# Mutations in a minibinder against a Paenibacillus spore coat-like protein

The starting design was an 82-residue helical minibinder directed at a Paenibacillus protein annotated as similar to a spore coat protein, possibly represented here by a single domain.

Target sequence: MNNQLATHEVLEIHELMNSKNTCMNKTASMYNLVSCEQLKALMETDIQNSAQAIADYKNILTRIQQ

Starting binder sequence: MSEKLERLYKSTLMSTLKIEVAAEIAIRVERERGPGAKLSREEVRERVREVLDEMAEEEGLSEELKEEFSEELTDFVFDVLN

The predicted pose of the binder on its target:
């Protein structure tokens, strides 16, 4: 029951995935402009975490496509 | 939207905001004052609100979400840049 999504919810997940990809590109473009090493390390971690978030979105979609 | 999906949305938004707001502020401050400038917590709070207002206009953040996130973002940015 909890793995059923309405059509608009599926579209919202796709929008989240697209938004996260856009944010990853924005973070990458800002990376070379930032001098603070602590922030640069966090930006690198954020890109990795974003890839994981996209994988999680795909897992949600996979659970409803059966 | 399911409760699980709503939590995923908010978590994704906060993590994204933390990085983008911090990076934007760092870039602006370095342009204005050079690398290594320190900011008071009050200046960080003001800059966070400024960036959030700009992003809300462009991306549709509600006033409720801005208020909910503002203090956590201020703490994050202050700690990272100082």
């Amino acid at each position: 029951m909890n793995n059923q999504l309405a059509t608009h919810e599926v579209l919202e997940i796709h929008e989240l995935m697209n938004s996260k990809n856009t944010c990853m590109n924005k973070t990458a473009s800002m990376y070379n402009l930032v001098s603070c090493e602590q922030l640069k390390a966090l930006m690198e971690t954020d890109i990795q975490n974003s890839a994981q978030a996209i994988a999680d979105y795909k897992n949600i979609l996979t659970r409803i496509q059966q | 939207m399911s409760e699980k999906l709503e939590r995923l949305y908010k978590s994704t938004l906060m993590s994204t905001l933390k990085i983008e707001v911090a990076a934007e502020i760092a870039i602006r401050v370095e342009r204005e004052r050079g690398p290594g400038a320190k900011l008071s917590r009050e200046e960080v709070r003001e800059r966070v609100r400024e960036v959030l207002d700009e992003m809300a206009e462009e991306e549709g953040l509600s006033e409720e979400l801005k208020e909910e996130f503002s203090e956590e973002l201020t703490d994050f940015v202050f700690d990272v840049l100082n």

Binder helix 1 supplied most of the interface. It ran from target Glu9 and Glu12, past Lys20 and Lys26, to a hydrophobic patch around Met30, Leu39 and Met43. From helix 3, binder Phe76 and Val80 leaned on target Leu42. All structures and effects on binding were predicted by a model, not measured.

## Lys4Arg, Leu8Phe and Val80Glu

Binder Lys4 had no lasting contact, Leu8 rested on target Tyr57, and Val80 met target Leu39 and Leu42. The mutant performed about like the starting design in silico and was set aside. Arg4 stayed free, Phe8 added target Leu16, and Glu80 kept only target Leu42, suggesting that this edge tolerated a charge.

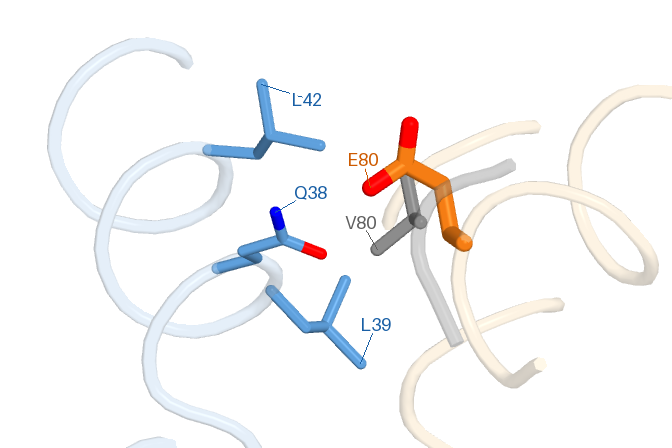
Val80Glu near target Gln38, Leu39 and Leu42, with the old side chain gray, the new one orange and target residues blue. Dashes in these pictures mark polar contacts in a single prediction; the discussion ignores those that don't recur across predictions.

## Met1Tyr, Ile27Trp and Glu30Ser

Binder Met1 touched target Glu12, Ile27 lay against target Met30, Leu33 and Val34, and Glu30 hydrogen-bonded to target Ser35. The calculation disfavored these mutations. Tyr1 moved to target Leu5, Trp27 retained only target Leu33, and Ser30 lost the hydrogen bond, so a looser fit at the end of helix 1 may have contributed.

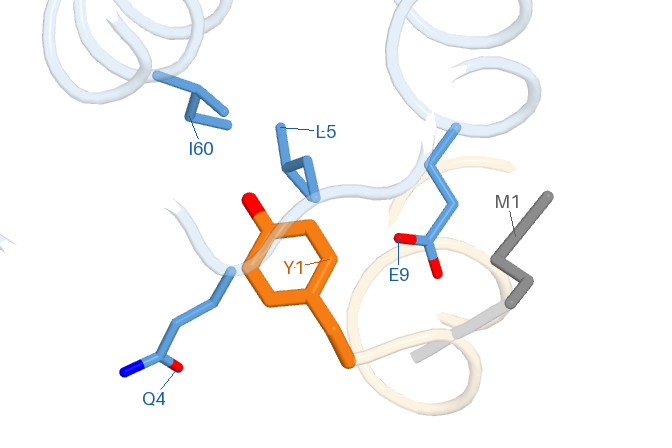
Met1Tyr near target Gln4, Leu5, Glu9 and Ile60, with the old binder overlaid on the new pose.

## Ala23Phe and Leu81Tyr

Binder Ala23 sat against target Met30 and Met43, while Leu81 grazed target Cys36 and Leu39. Introducing both aromatic rings was predicted to diminish binding greatly. The model found no reliable placement, possibly because phenylalanine was too large for the space beside the methionines.

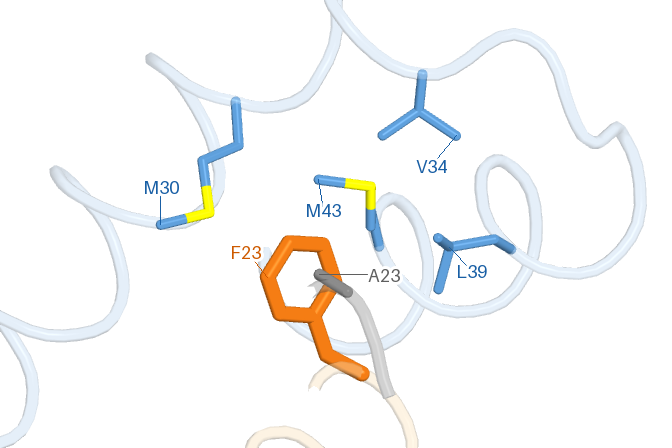
Ala23Phe among target Met30, Val34, Leu39 and Met43.

## Leu8Arg, Thr12Arg and Asp79Ala

Binder Leu8 touched target Tyr57, Thr12 hydrogen-bonded to that tyrosine and met target Lys20, and Asp79 brushed target Gln38. Predicted binding hardly changed, and the starting design remained the current lead. Arg8 skimmed target Glu12, Arg12 lay on target Leu16, and Ala79 stayed near target Gln38. Binder Met1 left target Glu12, and the Tyr57 contacts appeared replaceable.

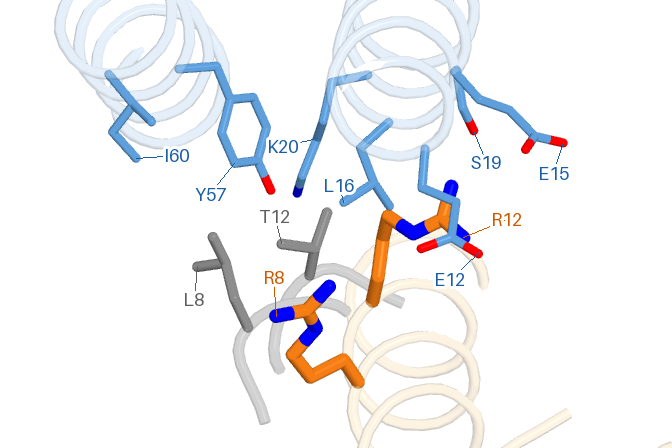
Thr12Arg and Leu8Arg near target Glu12, Leu16, Lys20 and Tyr57.

## Ala22Arg and Glu30Thr

Binder Ala22 contacted target Leu39, and Glu30 bonded to target Ser35. This mutant underperformed badly in silico, yielding no trustworthy arrangement of the complex. A long, charged arginine plausibly fitted poorly against the hydrophobic patch, although its effect was not isolated.

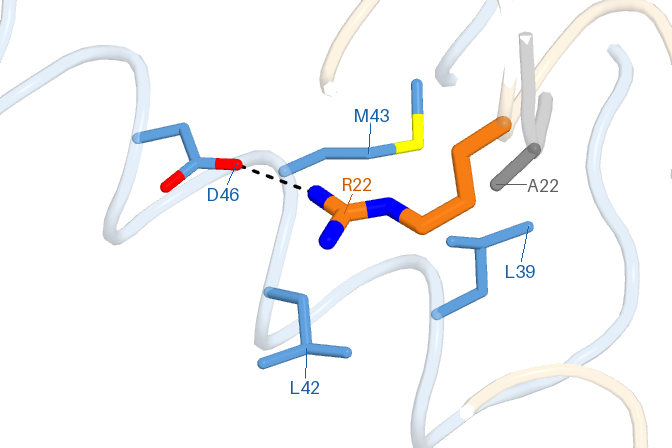
Ala22Arg beside target Leu39, Leu42, Met43 and Asp46.

## Leu5Lys, Thr16Gln and Glu30Asn

Binder Leu5 lay on target Glu9 and Ile13, Thr16 bonded to target Lys20 and touched Cys23, and Glu30 engaged target Ser35. The calculation was largely indifferent, and the mutations were not kept. Lys5 formed a salt bridge with target Glu12, perhaps offsetting the lost hydrogen bonds at positions 16 and 30 and the lost contact of binder Met1.

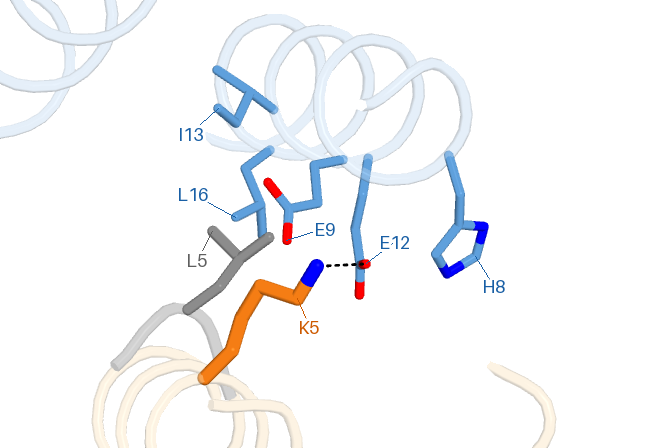
Leu5Lys near target Glu9, Glu12 and Ile13.

## Leu5Tyr and Thr16Ser

Tyrosine replaced the leucine facing target Glu9 and Ile13, and serine replaced the threonine facing target Lys20 and Cys23. The pair was predicted to boost binding, and this mutant became the current lead. Tyr5 settled against target Glu12, while Ser16 preserved the threonine's contacts. The broad ring may have covered the target helix better, but the two contributions were not separated.

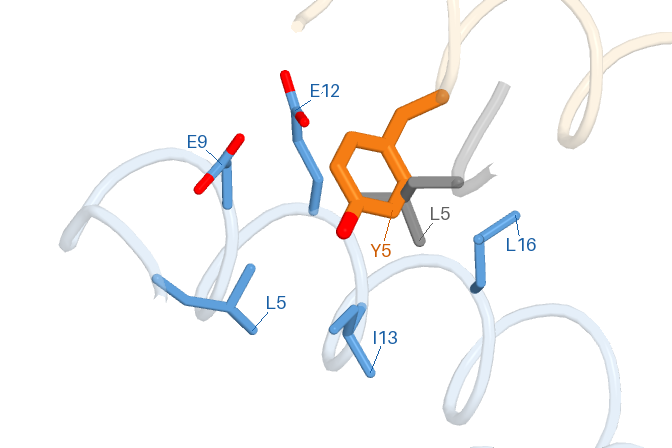
Leu5Tyr near target Glu9, Glu12, Ile13 and Leu16.

## Ser16His, Glu20Leu and Glu59Ser

Binder Ser16 engaged target Lys20 and Cys23, Glu20 formed a salt bridge with target Lys26, and Glu59, in helix 2, had no stable partner. The mutant far outperformed the current lead in silico and replaced it, carrying all three mutations forward.

His16 hydrogen-bonded to both target Lys20 and Asp46 while resting against Lys20 and Cys23, consistent with imidazole's ability to donate and accept hydrogen bonds. Leu20 traded the salt bridge for packing against target Cys23, Lys26 and Thr27. Ser59 remained free, so the gain probably arose from a closer fit in the middle of helix 1.

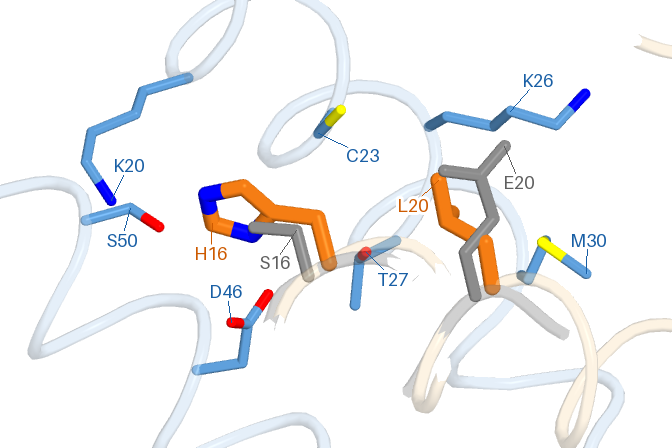
Ser16His and Glu20Leu with target Lys20, Cys23, Lys26, Thr27 and Asp46.

## His16Arg and Glu24Met

Binder His16 bridged target Lys20 and Asp46, and Glu24 leaned on target Met30. Their replacement was strongly disfavored by the calculation. Met24 kept its contact, but Arg16 held only target Cys23, pointing to the broken bridge as the likely cost.

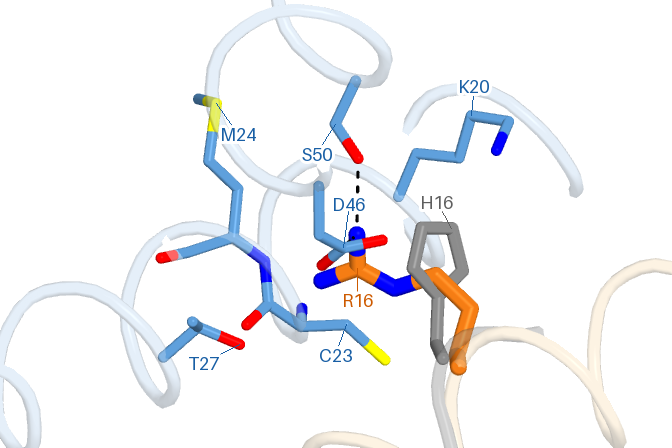
His16Arg near target Lys20, Cys23 and Asp46.

## Tyr9Met and His16Ser

Binder Tyr9 only grazed target Leu16, whereas His16 engaged target Lys20, Cys23 and Asp46. Predicted binding fell sharply. Met9 settled on target Leu16, which binder Leu8 left. Ser16 made both hydrogen bonds but no longer packed against target Lys20, suggesting that the ring's shape mattered alongside its polarity.

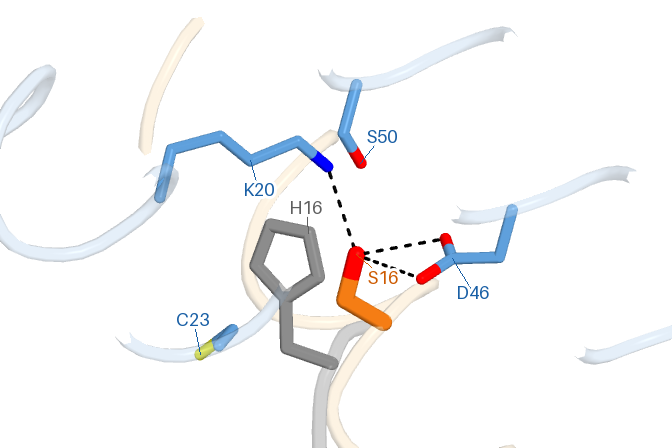
His16Ser with target Lys20, Cys23, Asp46 and Ser50.

## Tyr5Leu, Tyr9Met and Glu24Ala

In the current lead, Tyr5 covered target Glu12 and Leu16 and hydrogen-bonded to Glu15. Binder Tyr9 brushed target Leu16, and Glu24 touched target Met30. The mutant underperformed in silico. Met9 met target Leu16 more closely, but Leu5 kept only target Glu12 and Ala24 scarcely reached target Met30, so lost contacts may have outweighed that gain.

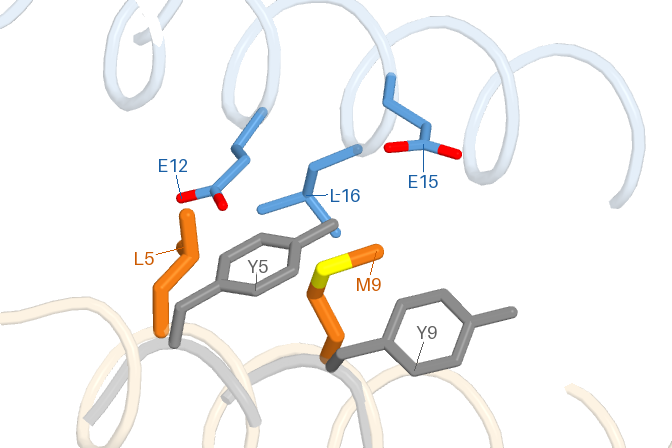
Tyr5Leu and Tyr9Met beside target Glu12, Glu15 and Leu16.

## Tyr5Leu and Leu20His

Binder Tyr5 engaged target Glu12, Glu15 and Leu16, while Leu20 fitted against target Cys23, Lys26 and Thr27. These mutations were predicted to diminish binding severely. Leu5 touched target Glu9 and Glu12 without a hydrogen bond, His20 shifted to target Met30, and binder His16 lost its packing against target Lys20. A polar ring at position 20 may have unsettled the central fit.

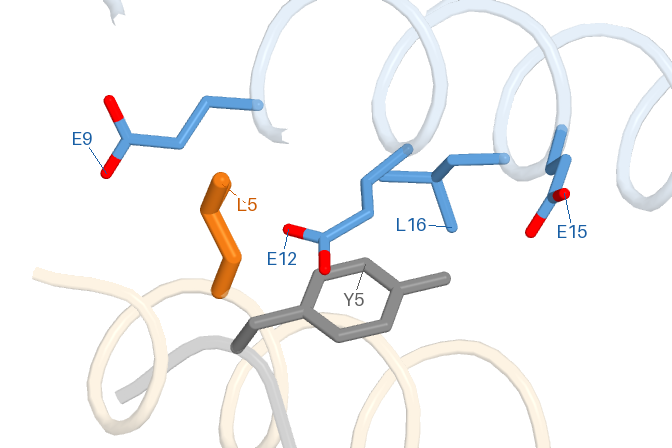
Tyr5Leu with target Glu9, Glu12, Glu15 and Leu16.

## Ile19Arg, Arg31Glu and Phe76Asp

Binder Ile19 lay against target Leu42, Met43 and Asp46, Phe76 shared that leucine, and Arg31 skimmed target Leu33. The calculation heavily disfavored the mutant. Arg19 lost target Met43, and Glu31 and Asp76 had no lasting contacts. Charge probably suited this largely hydrophobic surface poorly, despite a new salt bridge between binder Glu58 and target Lys26.

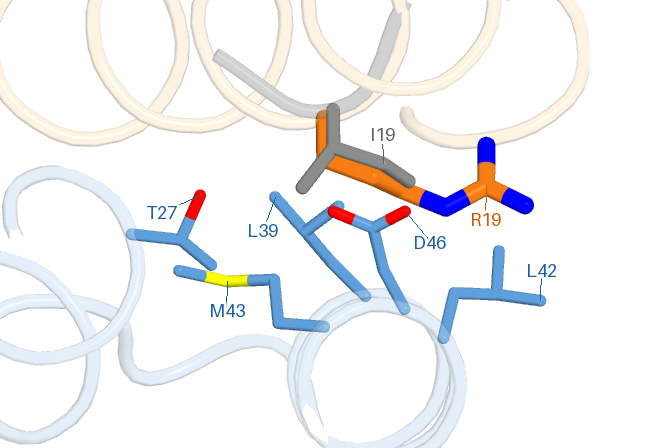
Ile19Arg among target Leu39, Leu42, Met43 and Asp46.

## Ile27Glu, Glu30Arg and Arg31Tyr

Binder Ile27 covered target Met30, Leu33 and Val34, Glu30 bonded to target Ser35, and Arg31 brushed target Leu33. The mutant fell far behind in silico. Glu27 retained only target Leu33, Arg30 made glancing contacts, and Tyr31 made no steady ones. Reduced nonpolar packing and the missing hydrogen bond were both plausible causes.

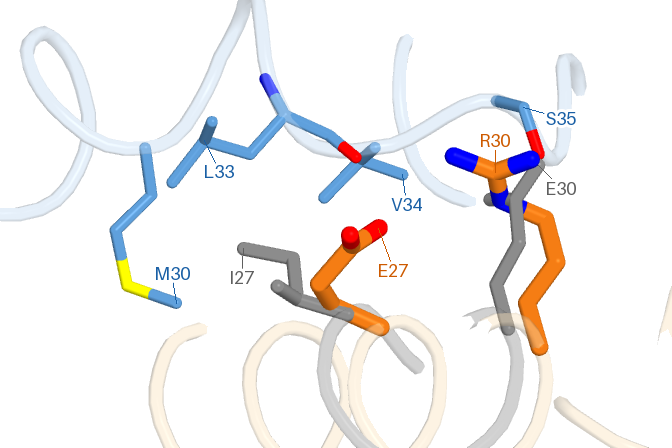
Ile27Glu and Glu30Arg near target Met30, Leu33, Val34 and Ser35.

## Tyr5Gln, Leu20Arg and Asp79Ser

Binder Tyr5 met target Glu12, Glu15 and Leu16, Leu20 met target Cys23, Lys26 and Thr27, and Asp79 was free. A large loss of binding was predicted. Gln5 bonded to target Glu12 and Ser79 stayed free, while Arg20 sat close to target Lys26, probably repelling it. Binder His16 also lost target Lys20, and binder Leu8 lost target Leu16.

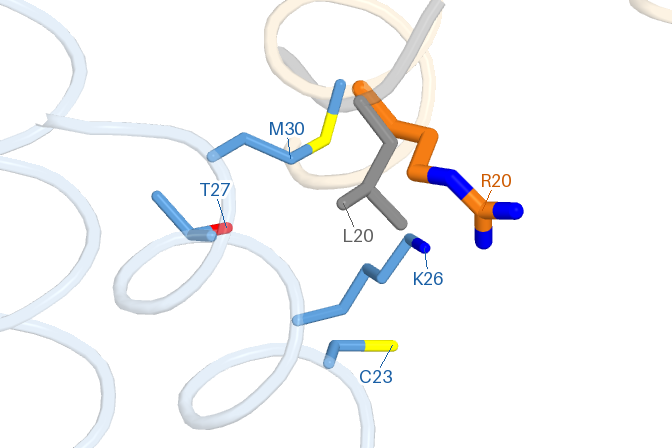
Leu20Arg with target Cys23, Lys26, Thr27 and Met30.

## Tyr5Asn, Tyr9His and Ala23Met

Binder Tyr5 spanned target Glu12, Glu15 and Leu16, Tyr9 grazed that leucine, and Ala23 abutted target Met30 and Met43. The combination was strongly disfavored by the calculation. Asn5 engaged only target Glu12, and His9 made faint contacts. Met23 reached target Thr27 and binder Leu81 gained target Cys36, but Leu20 lost target Thr27 and His16 lost its bond to target Asp46. Methionine may have crowded its neighbors.

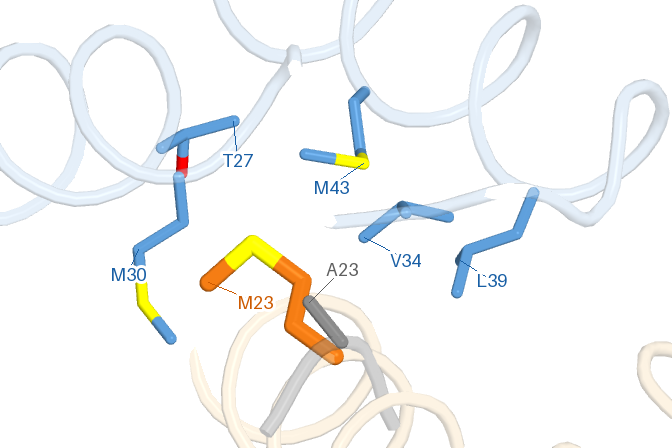
Ala23Met among target Thr27, Met30, Leu39 and Met43.

## His16Leu, Ile19Leu and Ala23Leu

Binder His16 bridged target Lys20 and Asp46, Ile19 touched target Leu42, Met43 and Asp46, and Ala23 met target Met30 and Met43. The triple-leucine mutant underperformed greatly in silico and could not be placed reliably. No contacts were available to explain this, though lost hydrogen bonding and bulk at position 23 were candidates.

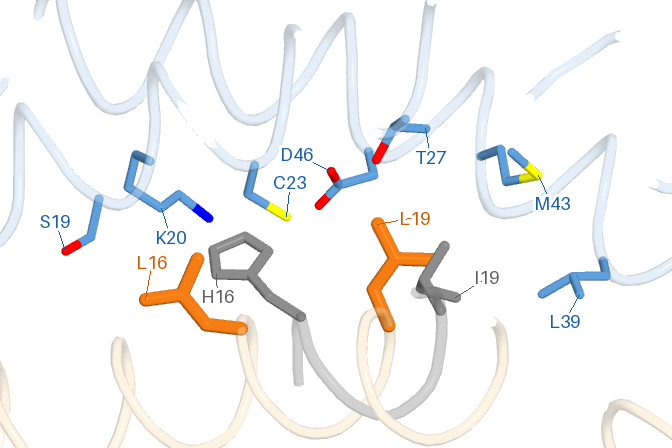
Ile19Leu and His16Leu near target Lys20, Cys23, Met43 and Asp46.

## Tyr9Met and Glu24Ala

Binder Tyr9 lightly touched target Leu16, and Glu24 rested on target Met30. Predicted binding was essentially unchanged, and the current lead was retained. Met9 packed against target Glu15, Leu16 and Ser19, while Ala24 nearly lost target Met30. The disfavored earlier mutant containing this pair differed only by Tyr5Leu, which tied that loss to removing Tyr5.

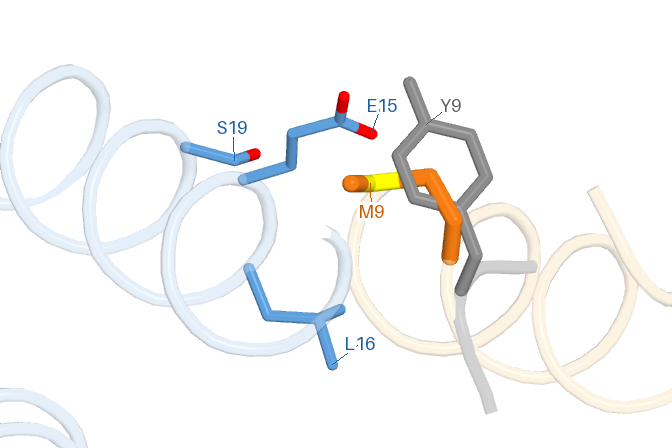
Tyr9Met beside target Glu15, Leu16 and Ser19.

## The final design and what the predictions favored

The best design carried Leu5Tyr, Thr16His (by way of serine), Glu20Leu and Glu59Ser. It far outperformed the starting design in silico, with a confidently predicted interface.

Final binder sequence: MSEKYERLYKSTLMSHLKILVAAEIAIRVERERGPGAKLSREEVRERVREVLDEMAEESGLSEELKEEFSEELTDFVFDVLN

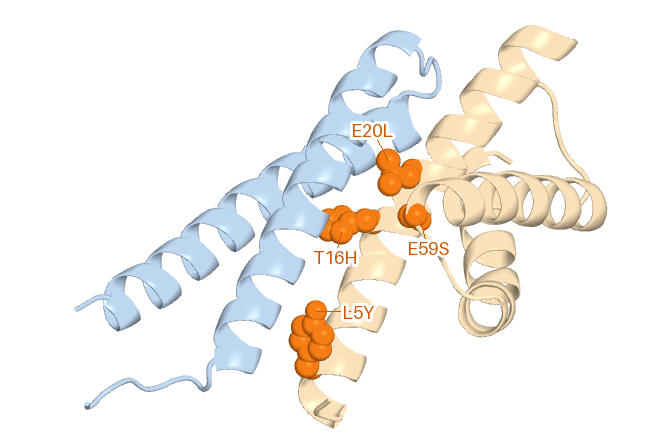
The final complex, with the target pale blue, the binder pale orange and side chains differing from the start as orange spheres.

The predictions favored an interface carried by binder helix 1: tyrosine at position 5 to pack and bond to target Glu15, histidine at 16 to fit between target Lys20 and Asp46, and leucine at 20 against target Cys23, Lys26 and Thr27. At the hydrophobic patch, they favored keeping the binder's small Ala22 and Ala23 and nonpolar Ile19, Ile27 and Phe76, with Glu30 reaching target Ser35 nearby. Binder positions 4, 8, 9, 12, 24, 79 and 80 appeared more tolerant.

The calculations argued against bulk at positions 22 and 23, charge at 19, 27 and 76, histidine or arginine at 20, and replacing Tyr5 or His16. Apart from the preference for Tyr5, these lessons were inferred from mutations made in combination.